Biochemist: The target is a cupin domain-containing protein from unclassified Clostridioides.

Target sequence: MVEQIFKLSVPNNERIVKKVISHEDFSYLQIVLNKGDKLAKYLSNANTYITVVRGTLSICLGKQEIHQYNAGILLKIPINTKIDVKNLHDDVLELIVIKVPVS

Starting antibody Fv, numbered sequentially along each chain: VH: QVQLVQSEAEVKKPGSSVKVSCKASGGIFELYLISWVRQAPGQGLEWMGGILLLFDSINYAQKFQGRVTITADKSTSTAYMELSSLRSEDTAVYYCARPRGGIRGGSEEDMEYWGQGTLVTVSS VL: DIQMTQSPSSLSASVGDRVTITCRASQSIRSDLNWYQQKPGKAPKLLIYAASSLESGVPSRFSGSGSGTDFTLTISSLQPEDFATYYCQQDFGYPYTFGQGTKVEIK

A model of the two together, with the target as the first chain:
């Protein structure tokens, strides 16, 4: 088949962290966080695109204060940015994270 | 329960390399930053670098850039720190460390759990 | 890199004394500052996270304060088991960095 098919996990009451595509040209991750879940802080090593699929994203970027983003928002985050992601809300938070290496 | 178990002490000659392992139990291995911290005899703590497998994020302290390689294997829940071109000044105890994880009202990148330490002695 | 400077490098104190150790960052790190205690031959032990939050199981005589660039660890009434070396560490940004340490010795 000319298309290549990848399946996302269906959110259930568990944290999901899935590298759907892991490739030198880009990465595609599905991340599902319940209330009180977080990701480890990290320094972005690629241009990072975060889509809020459902719930509310609570995020600190670089030296900025925490900001909230609802579903339907796409963030573009440049390389060398500290990224601190949390779910501070009752609803499940589902993110799609795409990383595009520089050059 | 979270545990970090490191490989045994090593004696190395100058110019050689050492690879220290850190096997982590408890939690989902790729979700946590695994840090490497060393301490020379009578000296303070030095953060060498860390790896976060989830995002393929590896960061090194400037002092060690070019000589240190940090890797990890999800299938064995083991992180590795390799230091090359060893000098007598690299004689130290090398620790791995990991945060508690989760939202606890803190910075969440503290080093709650520490390995037992691995003494690396560099001598002629 | 963010430089962390502790003061003093060492101090002598008696049981029951109030001990204050300071830590200064070369730039604002908000409250992303941790304090560790280390005894000879042992791995460090986390005491304080997020500048002022007490780690579970740590005695209440330990407290942390400060934000931005200036931070303080206080031991309100020094006990025999508190003779150790204390380190601050920032986790605001990579690379993470430690202060040089403060050795607390018996007088």

Structural biologist: Every structure and effect on binding here is a computed estimate, plausible but not measured.

Biochemist: The first trial is VH Asp56Leu + VL Phe92Asp. What happens?

Structural biologist: VH Asp56 forms a salt bridge with target Lys19 and a backbone hydrogen bond to target Asn45, while the VL Phe92 backbone bonds to target Lys82. Predicted binding is greatly reduced. No reliable pose emerges, so there are no new contacts to interpret. Leucine may suit that polar spot poorly, but either swap could be responsible.

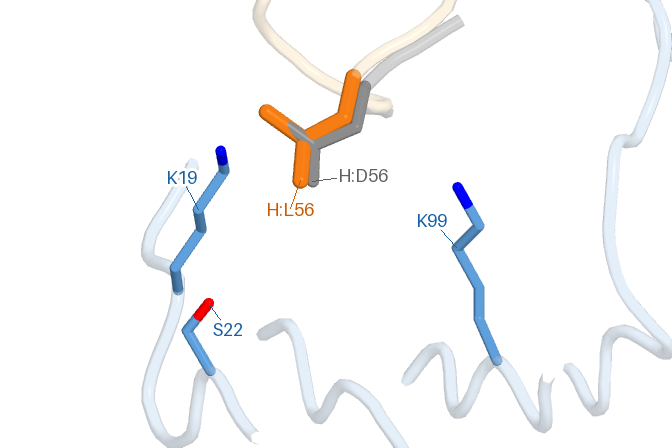
VH Asp56Leu near target Lys19, Ser22 and Lys99, with the old side chain gray, the new one orange and target residues blue. These views use one predicted model apiece and draw its polar contacts as dashes; the text counts only contacts that most of the models share.

Biochemist: What about VH Leu52Ser + VH Gly106Tyr?

Structural biologist: In the starting design, VH Leu52 rests against target Ala40 and Tyr42, and VH Gly106 grazes target Lys86. The pair is far inferior by the score, and the antibody cannot be placed with confidence. Serine may give up useful hydrophobic contact, or tyrosine may strain a loop that relies on glycine's flexibility.

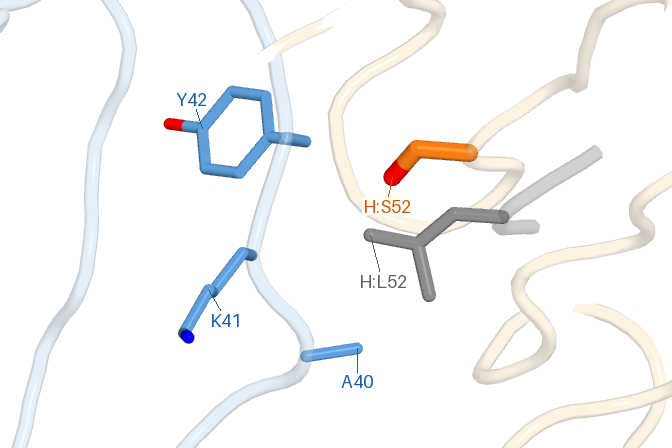
VH Leu52Ser beside target Ala40, Lys41 and Tyr42.

Biochemist: And VH Leu31Tyr + VH Leu53Tyr?

Structural biologist: VH Leu31 lies against target Arg15 and Val17, and the VH Leu53 backbone bonds to target Lys19. Predicted affinity is lower. VH Tyr31 hydrogen-bonds to the target Val17 backbone but leaves Arg15, while VH Tyr53 only brushes target Lys19. VH Ile103 also loses target Gly36 and Asp37, so the larger rings may disturb the fit beyond their own sites.

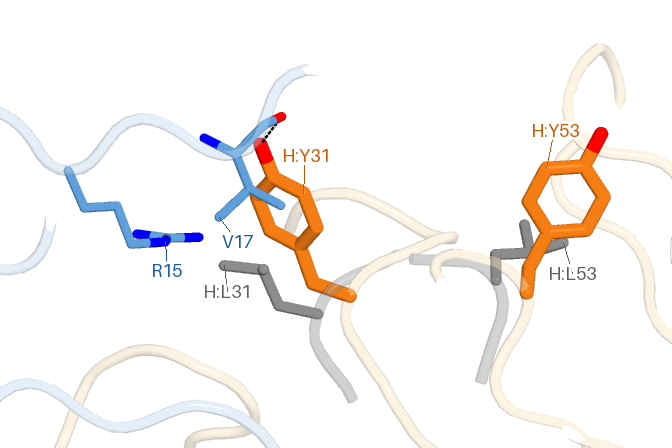
VH Leu31Tyr + VH Leu53Tyr with target Arg15 and Val17.

Biochemist: How does VH Leu52Met + VL Tyr94Phe fare?

Structural biologist: The leucine touches target Ala40 and Tyr42, and the tyrosine hydrogen-bonds to the backbone of target Lys41. Predicted binding is improved, and this becomes the current lead. VH Met52 keeps the Ala40 contact, VL Phe94 settles against target Lys41 and Tyr42, and VH Phe55 gains target Val97. This stretch may reward nonpolar packing more than a hydroxyl bond, though neither swap can be credited alone.

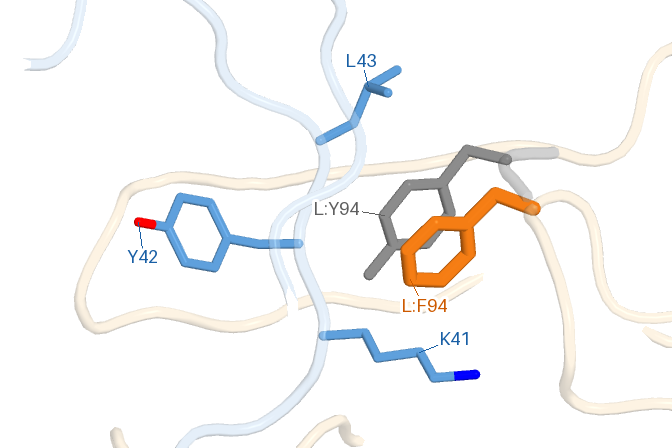
VL Tyr94Phe beside target Lys41, Tyr42 and Leu43.

Biochemist: On that lead, what does VH Leu31Trp + VH Met52Ile + VL Asp91Glu do?

Structural biologist: VH Leu31 contacts target Arg15 and Val17 and shares a backbone hydrogen bond with target Ala40. VH Met52 also touches Ala40, and the VL Asp91 backbone bonds to target Lys41. The combination is predicted to be deleterious. VL Glu91 adds a salt bridge to that lysine and VH Ile52 reaches target Tyr42, but VH Trp31 lacks the backbone bond. VH Phe55 also loses target Leu29 and Ile31, which may outweigh the gains.

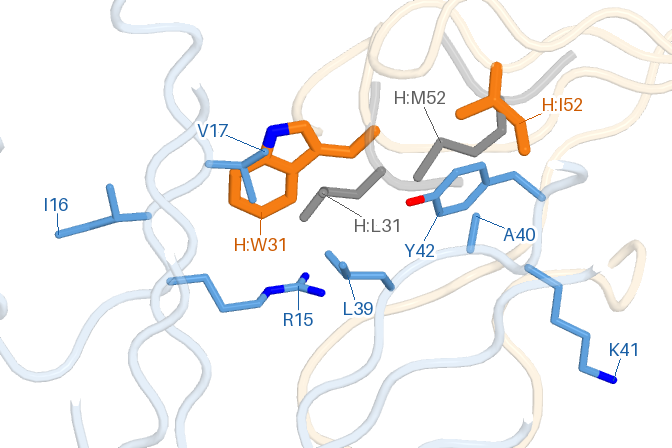
VH Leu31Trp + VH Met52Ile with target Arg15, Val17, Ala40 and Tyr42.

Biochemist: What comes of VH Leu54Asp + VH Phe55Leu?

Structural biologist: These CDR-H2 residues cover a hydrophobic patch: VH Leu54 meets target Val17 and Leu29, and VH Phe55 meets target Leu29, Ile31, Leu39, Tyr42 and Val97. Predicted affinity is much lower. The aspartate hardly engages, and the new leucine packs only against target Val17 and Tyr42. A charge and a smaller side chain probably cover this greasy surface poorly.

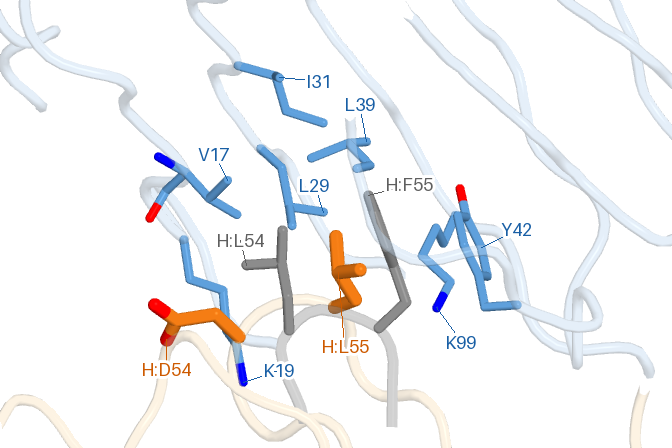
VH Leu54Asp + VH Phe55Leu among target Val17, Leu29, Ile31, Leu39 and Tyr42.

Biochemist: And VH Leu33Tyr + VH Phe55Arg?

Structural biologist: VH Leu33 only skims target Ala40, whereas VH Phe55 occupies that hydrophobic patch. The swaps are expected to reduce affinity sharply, and no dependable pose results. Burying arginine among nonpolar residues, close to target Lys99, is a likely cost, although the tyrosine may contribute.

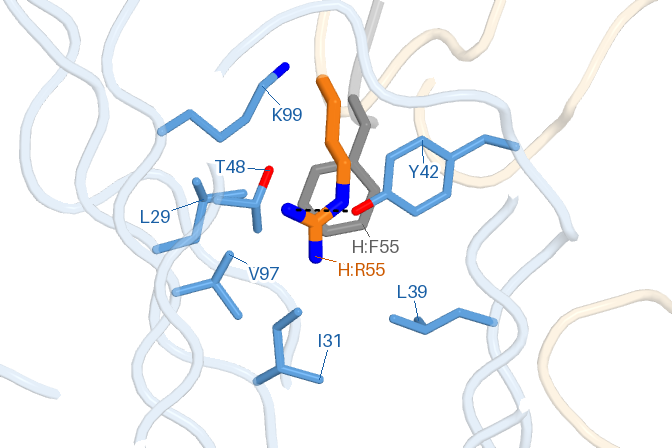
VH Phe55Arg among target Leu29, Ile31, Tyr42, Val97 and Lys99.

Biochemist: What about VH Leu31Asp + VL Gly93Tyr?

Structural biologist: VH Leu31 still contacts target Arg15, Val17 and Ala40, and VL Gly93 scarcely reaches target Lys82. This design is superior by the score and becomes the current lead. VH Asp31 trades those contacts for a salt bridge with target Arg15, while VL Tyr93 lies against target Gly62, Lys63 and Lys82. Charge pairing, added surface or both could explain the gain, despite some lost contacts elsewhere in VH.

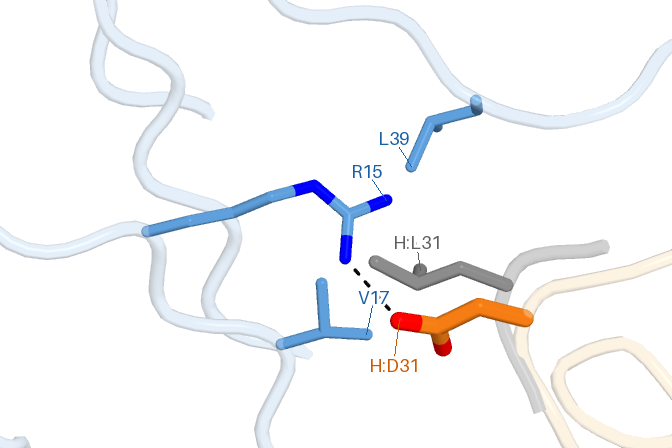
VH Leu31Asp with target Arg15, Val17 and Leu39.

Biochemist: How does VH Asn59Leu + VL Phe94Thr compare?

Structural biologist: Both old residues touch target Leu43, and VL Phe94 also covers target Lys41 and Tyr42. Predicted binding is strongly reduced. VH Leu59 spreads over that stretch and VL Thr94 hydrogen-bonds to target Lys82, but the antibody shifts and VH Asp31 loses its salt bridge. The aromatic ring may help set an orientation that the new contacts cannot hold.

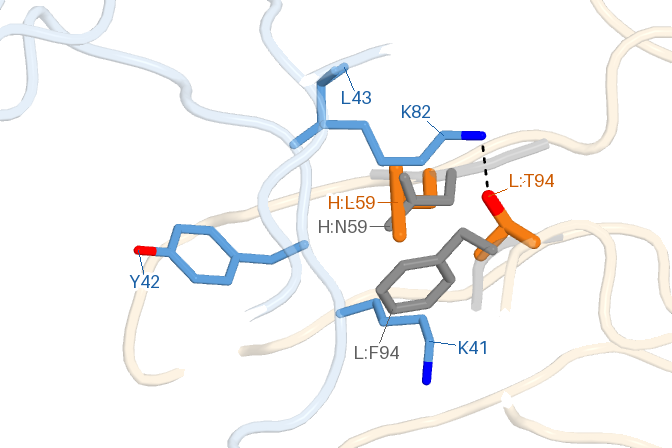
VH Asn59Leu + VL Phe94Thr near target Lys41, Tyr42, Leu43 and Lys82, with the old binder laid onto the new pose.

Biochemist: What happens with VH Phe55Arg + VL Asp32Glu?

Structural biologist: In the current lead, VH Phe55 sits against target Leu29, Leu39 and Tyr42, and VL Asp32 pairs with target Lys41. The result is far inferior by the score, with no trustworthy placement. Arginine here has now fared badly with different partner swaps, which points toward it without clearing the glutamate.

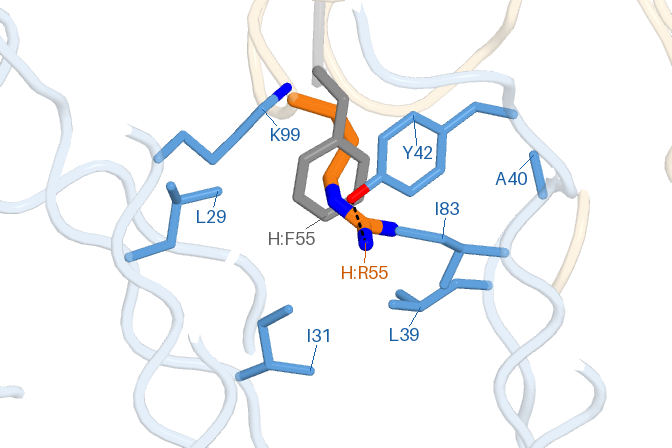
VH Phe55Arg with target Leu29, Leu39, Tyr42 and Lys99.

Biochemist: And VH Leu33Val + VH Asp56Tyr?

Structural biologist: VH Leu33 grazes target Ala40, and VH Asp56 at this stage makes just its backbone bond to target Asn45. Predicted binding is essentially unchanged, so the current lead stays. Valine remains peripheral and tyrosine keeps the bond, presumably because a backbone contact can survive a change of side chain.

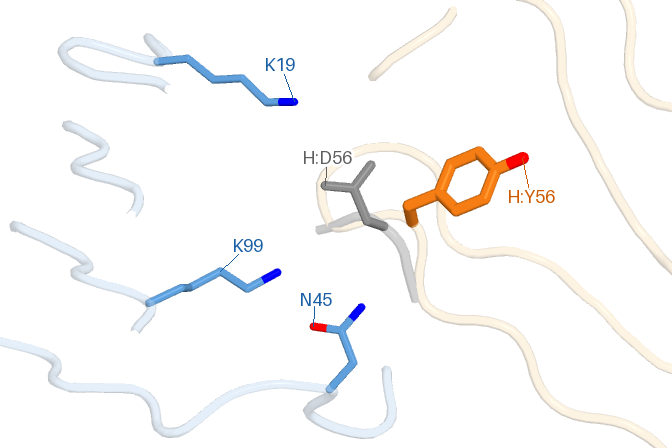
VH Asp56Tyr near target Lys19, Asn45 and Lys99.

Biochemist: What does VH Met52Leu + VL Phe94Asp do?

Structural biologist: The methionine touches target Ala40, and the phenylalanine spans target Lys41, Tyr42 and Leu43. The pair is predicted to be highly deleterious, leaving the pose uncertain. Leucine was accommodated at VH 52 in the starting design, so suspicion falls on aspartate, which cannot replace the ring's nonpolar packing even with lysines nearby.

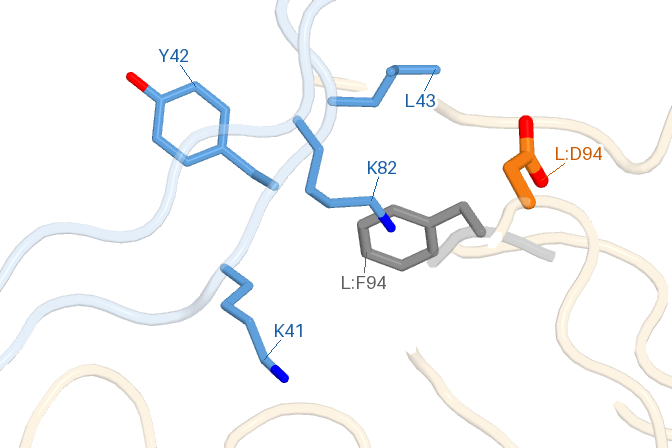
VL Phe94Asp beside target Lys41, Tyr42, Leu43 and Lys82.

Biochemist: How about VH Asp56Gly + VH Ser57Asp?

Structural biologist: VH Asp56 has its bond to target Asn45, while VH Ser57 touches target Tyr42 and hydrogen-bonds to the target Leu43 backbone. The swaps are expected to reduce affinity. VH Asp57 gains a salt bridge with target Lys99 and a bond to Asn45, but VH Gly56 makes no lasting contact and VH Phe55 loses its backbone bond to Lys99. Glycine may loosen the loop, or the new aspartate may pull it out of position.

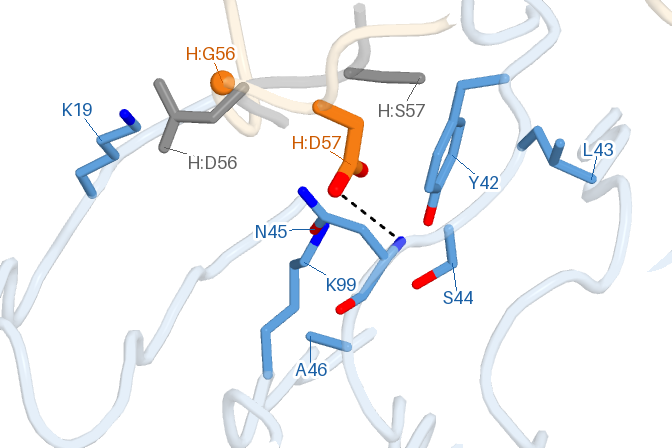
VH Asp56Gly + VH Ser57Asp with target Tyr42, Leu43, Ser44, Asn45 and Lys99.

Biochemist: What comes of VH Leu33Phe + VH Gly101Arg + VL Phe92Asp?

Structural biologist: VH Leu33 skims target Ala40, and VH Gly101 has no stable partner. VL Phe92 leans on target Lys63 and bonds through its backbone to target Lys82. Predicted affinity is higher, making this the current lead. VH Phe33 presses against Ala40, and VL Asp92 adds a salt bridge to Lys82. VH Arg101 makes a backbone bond with target Lys38 and lies against target Arg15 despite their like charges. Any of these could help. VL Phe92Asp was also in the first trial, which suggests that VH Asp56Leu caused that loss, though the background differs.

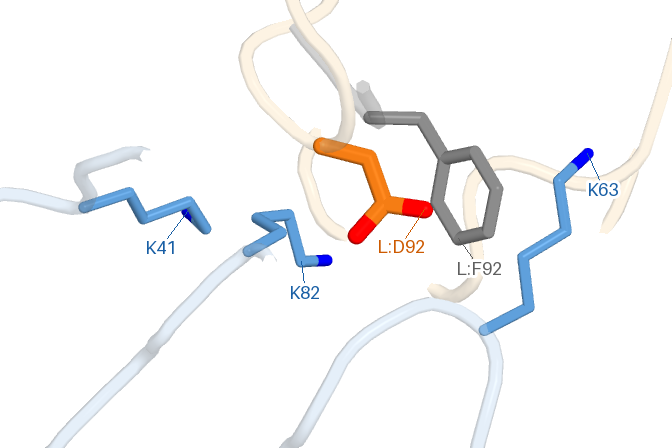
VL Phe92Asp near target Lys41, Lys63 and Lys82.

Biochemist: And VH Phe55Trp + VL Tyr93Glu?

Structural biologist: VH Phe55 now contacts target Leu29, Tyr42, Val97 and Lys99, and VL Tyr93 lies along target Lys63 and Lys82. Predicted binding is greatly reduced. Tryptophan still reaches the hydrophobic patch, but the pose shifts, glutamate hardly meets Lys82, and VH Asp31, Phe33 and Met52 each lose a contact. The indole may be too bulky, or the lysines may favor a ring along their aliphatic stems.

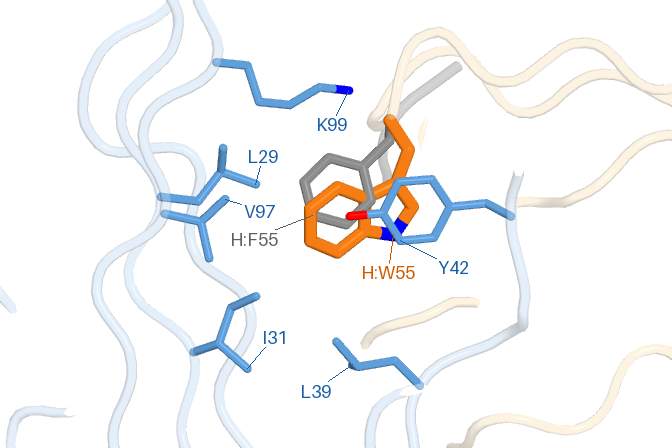
VH Phe55Trp among target Leu29, Ile31, Leu39, Tyr42, Val97 and Lys99.

Biochemist: What about VH Asp31Tyr + VH Phe33Leu?

Structural biologist: VH Asp31 pairs with target Arg15 and touches target Val17, while VH Phe33 rests on target Ala40. Predicted affinity is much lower. The antibody moves, tyrosine bonds to the Val17 backbone, and leucine has no consistent contact. Losing the salt bridge and the ring's packing together probably unsettles CDR-H1.

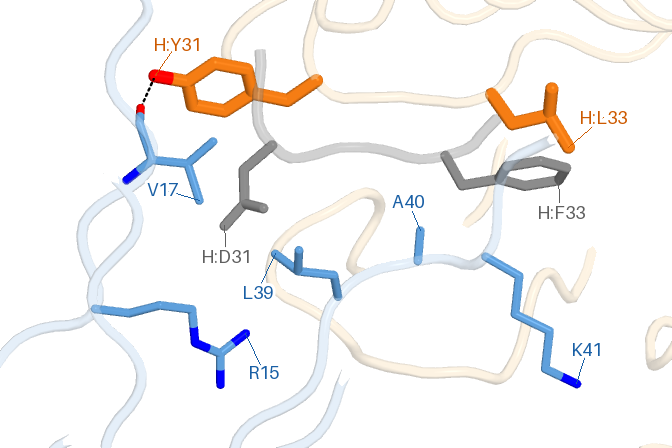
VH Asp31Tyr + VH Phe33Leu with target Arg15, Val17 and Ala40.

Biochemist: Which design is best overall?

Structural biologist: The current lead, carrying VH Leu31Asp + VH Leu33Phe + VH Leu52Met + VH Gly101Arg + VL Phe92Asp + VL Gly93Tyr + VL Tyr94Phe. It is far superior to the start by the score, and its interface is confidently predicted.

Final sequence: VH: QVQLVQSEAEVKKPGSSVKVSCKASGGIFEDYFISWVRQAPGQGLEWMGGIMLLFDSINYAQKFQGRVTITADKSTSTAYMELSSLRSEDTAVYYCARPRRGIRGGSEEDMEYWGQGTLVTVSS VL: DIQMTQSPSSLSASVGDRVTITCRASQSIRSDLNWYQQKPGKAPKLLIYAASSLESGVPSRFSGSGSGTDFTLTISSLQPEDFATYYCQQDDYFPYTFGQGTKVEIK

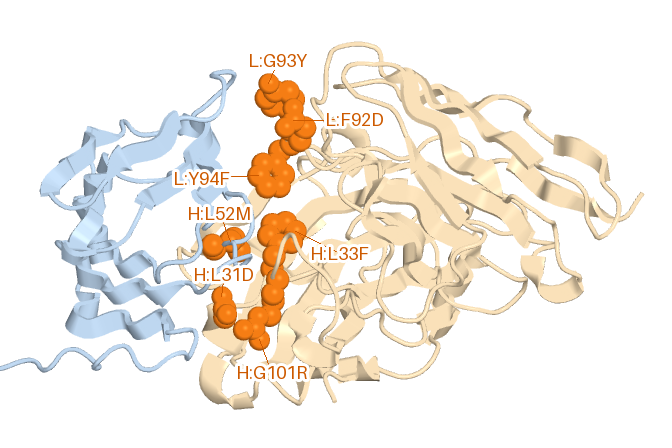
The whole final complex, with the target pale blue, the binder pale orange and side chains that differ from the start as orange spheres.

Biochemist: So what does this target want from a binder?

Structural biologist: The predictions favor a hydrophobic center: VH Leu54 and Phe55 on the patch formed by target Val17, Leu29, Tyr42 and Val97, with VH Phe33, VH Met52 and VL Phe94 along target Ala40 to Tyr42. Around it, they favor aspartates facing basic residues, with VH 31 at target Arg15, VL 32 and 91 at target Lys41, and VL 92 at target Lys82. VL Tyr93 adds packing against target Lys63 and Lys82, as VH Ile103 does against target Lys38, Lys86 and Leu88.

They disfavor designs that put charge at VH 54 or 55, resize VH Phe55, place large aromatics at VH 31, or put small polar residues at VH 52 or VL 94. VH 56 appears to accept tyrosine more readily than leucine or glycine. Because every trial combines swaps, each single-position preference remains an inference.